The site on this target, an Mth938 domain-containing protein from Hippocampus comes, poses an awkward chemical problem. It is made of glycine-rich loops and the adjoining ends of helices and strands, where small side chains leave backbone within reach and charged groups lie beside greasy ones. A binder has to cover this surface while repaying the polar groups for the water they lose.

Target sequence: MSSPEIVSLSWGRMAVKGAPSPYKDCKVWPGGSRAWDWRETGTEHRPGVQVADVQEVLDKGVDLLLIGRGMNMALQVPPSTVERVTATGVQVRVLQTEAAVAEYNRLARGGANVGGVFHSTC

Starting binder, a 117-residue nanobody: QVQLQESGGGLVQPGGSLRLSCAASGFTFRLYRMRWYRQAPGEEREFVAFIDESSSTINYADSVKGRFTISRDNGKNTLYLQMNSLKPEDTAVYFCVAVDELFRSSWGQGTQVTVSS

The predicted pose of the binder on its target:
């Protein structure tokens, strides 16, 4: 299974290849994607991304996780979240969302076992 | 060229044990991170276990913690998965996976594990 390309990104809208409709925020993994709904985990911009927000992607067995922390980088990513993920043997890159999507697409096209969670607003 | 050959699968009753092996060749095994994945019919591939180059970092899927043990012998170029207390839901094809420095995965052909009463 390959990591699906993110085919477009604009404020509040992300299109993923193979997905039936665009997302506001999304999770992607080799073979799939779905909406990233912060209500499922109770996530807020502060203190930020929780392990629970990324666990579904990790369960797919990715080697690299991209976190897009917002178009204006308003979403915090606590060091403790990064540490808990890296302790599983998964590497993490935290970037502004446009940069995160570009890096994700580059890696996916190169055949990397990459997944991500992406915040497309602030 | 990475070559991975799994063995040790079979039919076992619930509560039983199996030890899977993965013989590696065509690369410098001790420099690669290794994983086990499994795939049940009609399902997506599922992460099972991870071991780094030196066996310093080891991780398991929650569904197998306490029952499965990943290990490696870098002198024999072999990866192992000891599976204890097997359950019907462990039935799957099990794959050995090697991960390079560019995060590219090389997969074995898999070995079938069937847990049935």

Numbering runs sequentially along each chain, without an antibody scheme. All structures and outcomes here are computed, and none has been measured.

At the outset, the binder's Arg35 in CDR1 makes a salt bridge with target Asp63, while framework residues Tyr37 and Phe47 meet target Gly61. CDR2 lies against the target's Thr88 and Gly89, and CDR3 reaches its Leu64, Gln91, Ala112 and Asn113. Every mutation is in the binder, and each mutant is compared with the baseline, the best design so far.

## Mutant 1: Val99Thr

In silico, Val99Thr should leave affinity about where it is. Val99, in CDR3, rests against target Asp63. Threonine has nearly the same shape, keeps that contact and adds a hydrogen bond to the aspartate. Binder Arg35 and Tyr37 also gain packing against target Asp63 and Lys60, respectively. The new bond may only repay the cost of desolvating the hydroxyl. The baseline is unchanged.

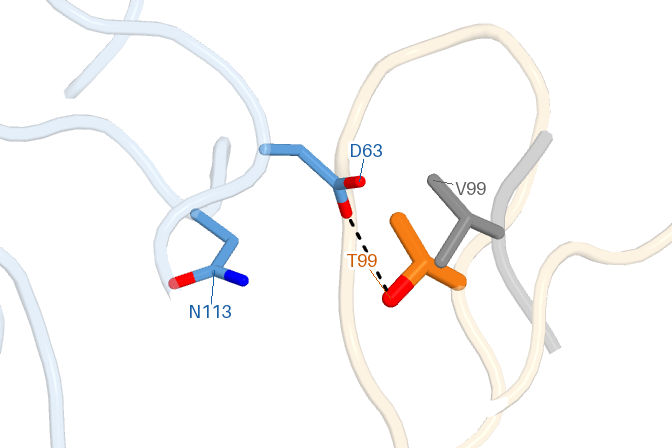
Val99Thr near target Asp63 and Asn113, with the old side chain gray, the new one orange and target residues blue. Throughout, dashed lines are the polar contacts of just the one model drawn; the text counts only contacts that most of the models share.

## Mutant 2: Thr57Ile

Upon Thr57Ile, the complex is predicted to form more readily. Thr57, in CDR2, only grazes target Ala87 and Gly89, whereas isoleucine settles against target Thr88 at the end of a helix. The longer, nonpolar branch probably buries surface that threonine hardly reaches. Ile57 is carried forward.

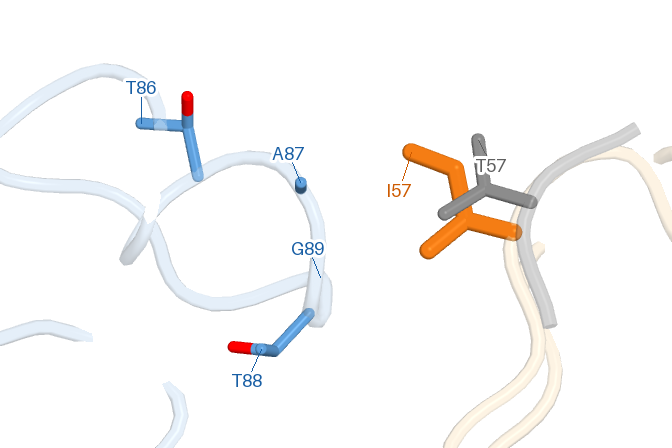
Thr57Ile beside target Thr86, Ala87, Thr88 and Gly89.

## Mutant 3: Ile58Thr/Phe103Tyr

For the Ile58Thr/Phe103Tyr mutant, we'd expect stronger binding than the baseline's. Position 58, in CDR2, has no lasting contact with the target in either form. In CDR3, Tyr103 does what the phenylalanine did, lying against target Asp63, Leu64, Gln91 and Ala112, with a main-chain hydrogen bond to the backbone of Asn113. Binder Ile57 now reaches target Gly89 too, perhaps through a small shift of its loop. Neither mutation can be credited alone, and both enter the baseline.

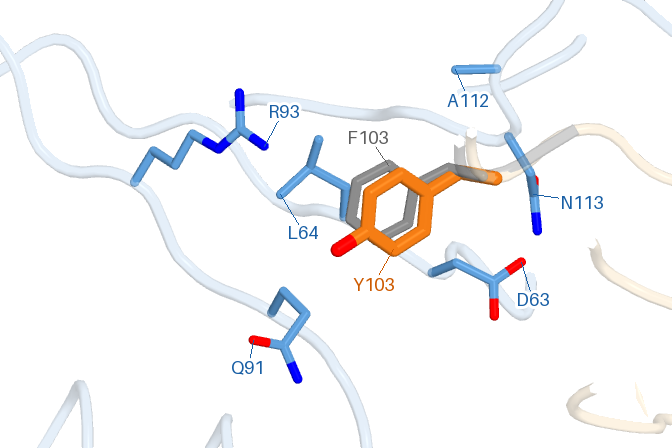
Phe103Tyr among target Asp63, Leu64, Gln91, Ala112 and Asn113.

## Mutant 4: Arg35Tyr/Tyr103Pro

Modelling says Arg35Tyr/Tyr103Pro should lower affinity sharply, and the binder can no longer be placed reliably. In the baseline, Arg35 pairs with target Asp63 and hydrogen-bonds to the backbone of Gly61 and Val62; tyrosine has no charge to offer there. Proline at 103 removes both the aromatic ring and the backbone NH, which may be needed for pairing with target Asn113. Either change could be responsible, and neither is kept.

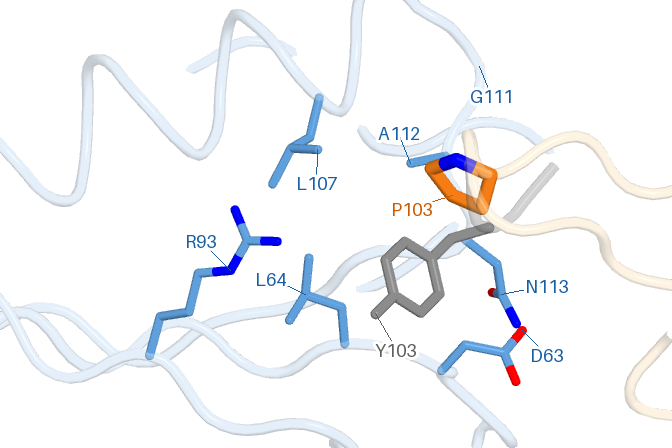
Tyr103Pro laid onto the baseline's pose, near target Asp63, Leu64, Ala112 and Asn113.

## Mutant 5: Ile57Thr/Tyr103Phe

With Ile57Thr/Tyr103Phe, the modelled complex forms much less readily. Phe103 retains the tyrosine's contacts, but Thr57 only brushes target Ala87, Thr88 and Gly89, where isoleucine sat firmly against the last two. That makes position 57 the likelier cause, though the pair cannot be separated here. The baseline stands.

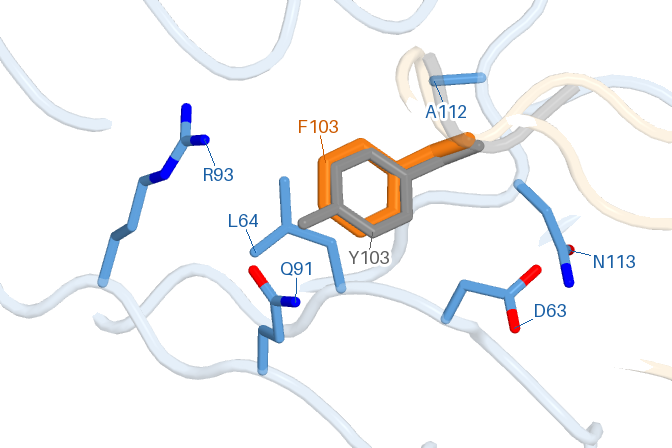
Tyr103Phe among target Asp63, Leu64, Gln91, Ala112 and Asn113.

## Mutant 6: Arg35Tyr/Ile57Phe

We'd expect the Arg35Tyr/Ile57Phe mutant to bind far more weakly than the baseline, and no dependable binding mode emerges. The charge facing target Asp63 is removed again, while a bulky ring replaces the compact branch against target Thr88 and Gly89. Both mutants carrying Tyr35 lose their placement, which suggests that the arginine matters, but each has a second mutation. This pair is dropped.

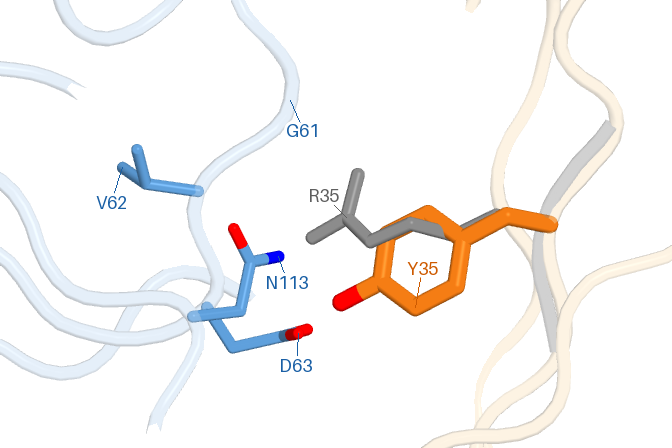
Arg35Tyr laid onto the baseline's pose, near target Gly61, Val62, Asp63 and Asn113.

## Mutant 7: Arg104Phe

In silico, Arg104Phe should reduce affinity greatly, leaving the binder's position uncertain. Arg104, in CDR3, merely leans against target Gly111, too modest a contact to explain so large an effect. The arginine might help to shape the loop that presents its neighbour, Tyr103. It stays in the baseline.

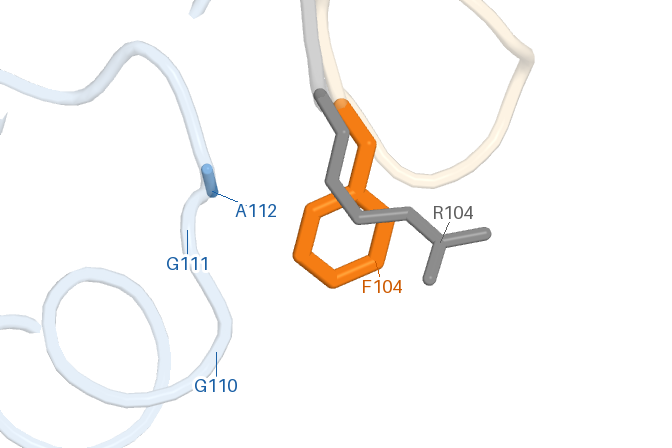
Arg104Phe beside target Gly110, Gly111 and Ala112.

## Mutant 8: Tyr103Leu

Upon Tyr103Leu, the complex is predicted to form far less readily. Leucine preserves the backbone bond to target Asn113 and the contacts with Leu64 and Ala112, but misses Asp63 and Gln91. Binder Ile57 also slips off target Gly89. Hydrophobicity alone seems insufficient, and the patch probably needs the reach and flat face of a ring. Tyr103 is retained.

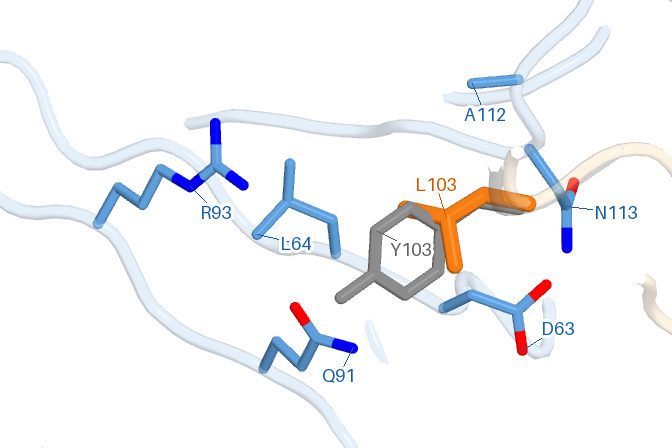
Tyr103Leu among target Asp63, Leu64, Gln91, Ala112 and Asn113.

## Mutant 9: Val99Thr

For Val99Thr, now made alongside Ile57, Thr58 and Tyr103, we'd expect binding stronger than the baseline's. Both valine and threonine lie against target Asp63, and this time no hydrogen bond appears, so the contacts do not explain the gain. A hydroxyl may be a more comfortable neighbour for a carboxylate than a methyl is, but the neutral result in mutant 1 suggests that any benefit depends on context. Thr99 joins the baseline.

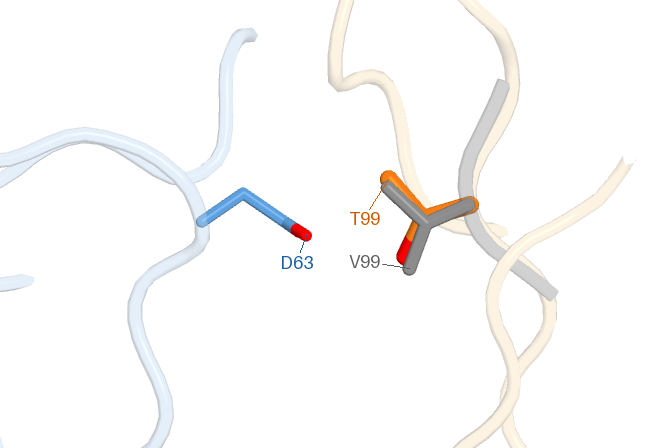
Val99Thr next to target Asp63.

## Mutant 10: Leu102Glu

By computation, Leu102Glu should lower affinity. This CDR3 position only skims target Ala112 with either side chain, so no lost contact accounts for the result. An added negative charge may be unwelcome near a site containing the target's Asp63, or leucine may support the loop's conformation. Leu102 stays.

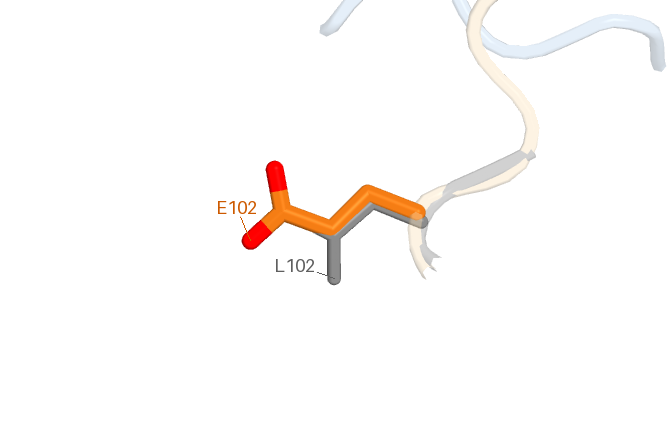
Leu102Glu, with no target residue close enough to be drawn.

## Mutant 11: Ile57Thr

After Ile57Thr, the modelled complex forms much less readily. Firm packing against target Thr88 and Gly89 gives way to glancing contact, and the binder's framework Arg45 loses touch with target Met1. This isolates the change suspected in mutant 5 and agrees with mutant 2: the isoleucine's extra nonpolar bulk appears to matter. The baseline keeps it.

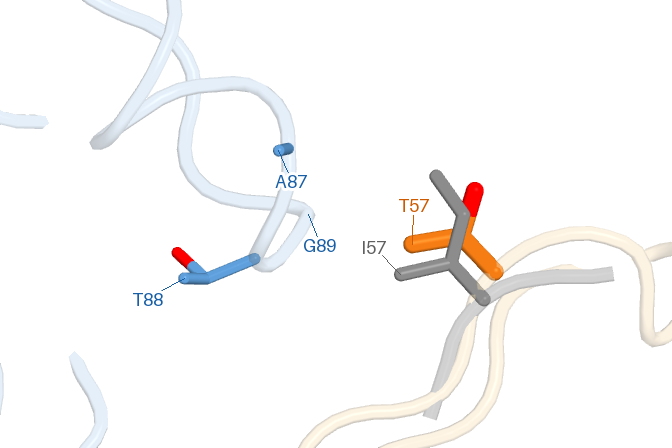
Ile57Thr beside target Ala87, Thr88 and Gly89.

## Mutant 12: Ile57Thr/Tyr103Pro

The Ile57Thr/Tyr103Pro mutant is expected to bind far more weakly than the baseline, and it finds no convincing position on the target. Besides shortening residue 57, it removes a tyrosine that in this baseline hydrogen-bonds to target Gln91 on top of its usual contacts. Ile57Thr alone is costly yet still gives a defined complex, so the proline probably does further damage. Both mutations are discarded.

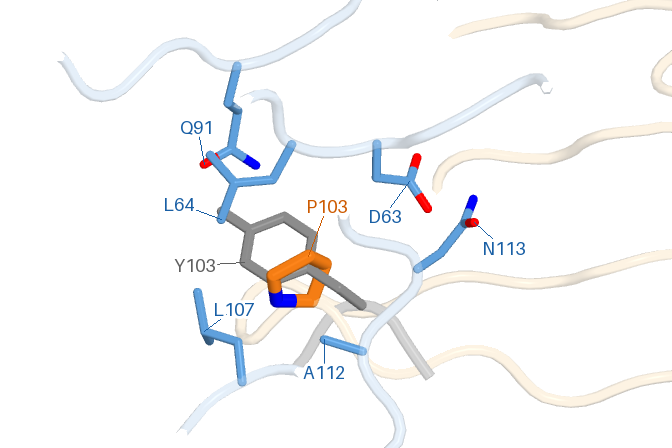
Tyr103Pro near target Asp63, Leu64, Gln91, Ala112 and Asn113.

## Mutant 13: Phe50Arg

In silico, Phe50Arg should raise affinity. Phe50, in CDR2, simply rests on target Gly89. Arginine keeps that contact, extends across Gly61, hydrogen-bonds to the backbone of Gly61 and Val62, and forms a salt bridge with Asp63. Its guanidinium group is well suited to a loop offering backbone carbonyls beside a carboxylate.

The binder's other residues adjust. Thr99 gains a hydrogen bond to target Asp63, while Arg33 gives up a salt bridge to it, Arg35 loses its bond to target Val62, and Ile57 leaves target Gly89. Arg50 thus partly takes over from other arginines, presumably with better geometry. It is carried forward.

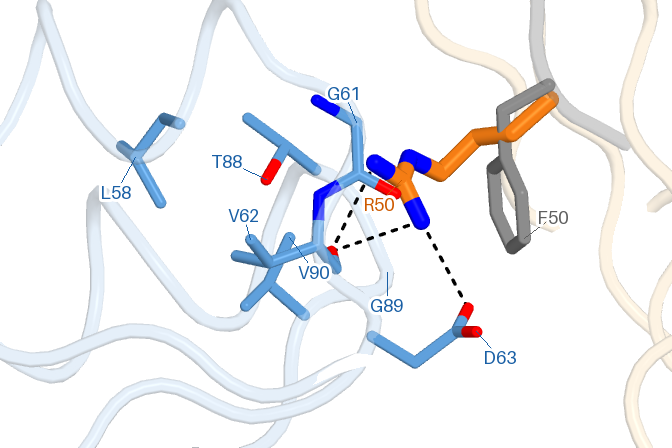
Phe50Arg near target Gly61, Val62, Asp63 and Gly89.

## Mutant 14: Tyr103Gly

Upon Tyr103Gly, the complex is predicted to form far less readily, and its arrangement becomes unreliable. Glycine could in principle still pair with the backbone of target Asn113, but it has no side chain to cover Leu64, Gln91 and Ala112, and it probably loosens CDR3. Even with Arg50 present, the tyrosine seems necessary, and it remains.

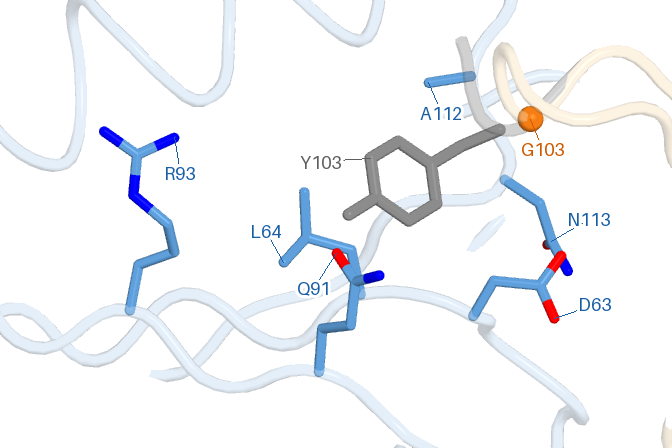
Tyr103Gly among target Leu64, Gln91, Ala112 and Asn113.

## Mutant 15: Tyr103Leu

For Tyr103Leu in the Arg50 background, we'd expect weaker binding than the baseline's. Leucine again holds target Leu64, Ala112 and the Asn113 backbone, and again falls short of Gln91. The penalty is milder than in mutant 8, perhaps because the tyrosine here has no Asp63 contact to lose. The baseline is unchanged.

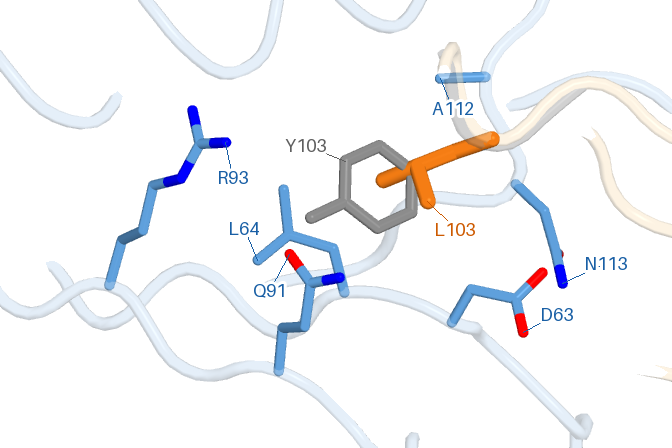
Tyr103Leu among target Leu64, Gln91, Ala112 and Asn113.

## Mutant 16: Arg50Met

In the model, Arg50Met should lower affinity steeply. Methionine is long and flexible but uncharged, so the salt bridge to target Asp63 and the bonds to the Gly61 and Val62 backbone vanish, leaving faint contact with Thr88 and Gly89. Binder Asn59 also loses target Thr88. Arg33 returns to target Asp63 and Ile57 to Gly89, without making up the deficit. The position evidently rewards the guanidinium group more than length, and Arg50 stays.

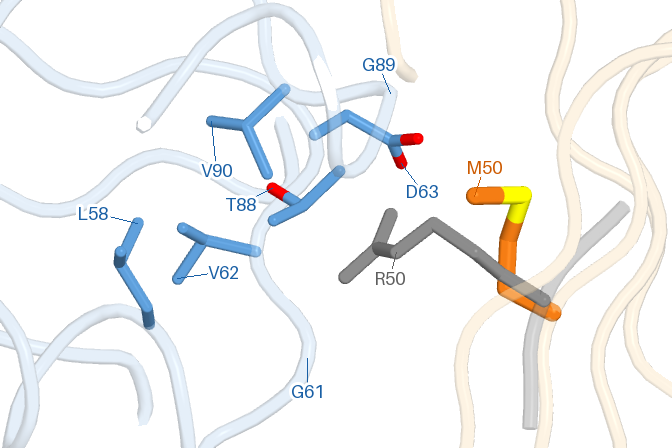
Arg50Met near target Gly61, Val62, Asp63, Thr88 and Gly89.

## What the target asks of a binder

The best design is mutant 13, which differs from the start by Phe50Arg/Thr57Ile/Ile58Thr/Val99Thr/Phe103Tyr. It is predicted to bind far better than the starting nanobody, through a confidently modelled interface.

Final sequence: QVQLQESGGGLVQPGGSLRLSCAASGFTFRLYRMRWYRQAPGEEREFVARIDESSSITNYADSVKGRFTISRDNGKNTLYLQMNSLKPEDTAVYFCVATDELYRSSWGQGTQVTVSS

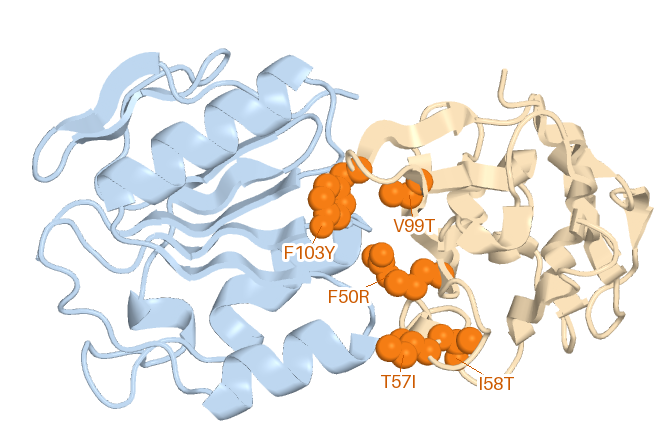
The whole final complex, with the target pale blue, the binder pale orange and the side chains that differ from the start as orange spheres.

The predictions favor positive charge and hydrogen-bond donors around the target's Gly61–Asp63 loop. Binder Arg50 and Arg35 both engage its carboxylate and backbone, although Arg35 is never tested alone. Thr99 adds a small polar partner for Asp63, with a benefit that depends on context, while Tyr37 bonds to the backbone of target Lys60 and Gly61 and Phe47 covers Gly61.

On either side of that loop, they favor well-fitted packing. Target Thr88 is best served by a branched hydrophobe, Ile57, with binder Asn59 alongside. The patch of target Leu64, Gln91 and Ala112 calls for an aromatic ring at 103, on a backbone able to pair with Asn113. Tyrosine's advantage over phenylalanine there is unresolved, as is the contribution of Thr58.

The predictions argue against a neutral side chain at 50, threonine at 57, leucine, glycine or probably proline at 103, and probably tyrosine at 35. They also favor keeping Leu102 over glutamate and Arg104 over phenylalanine, since both CDR3 positions matter more than their sparse contacts suggest.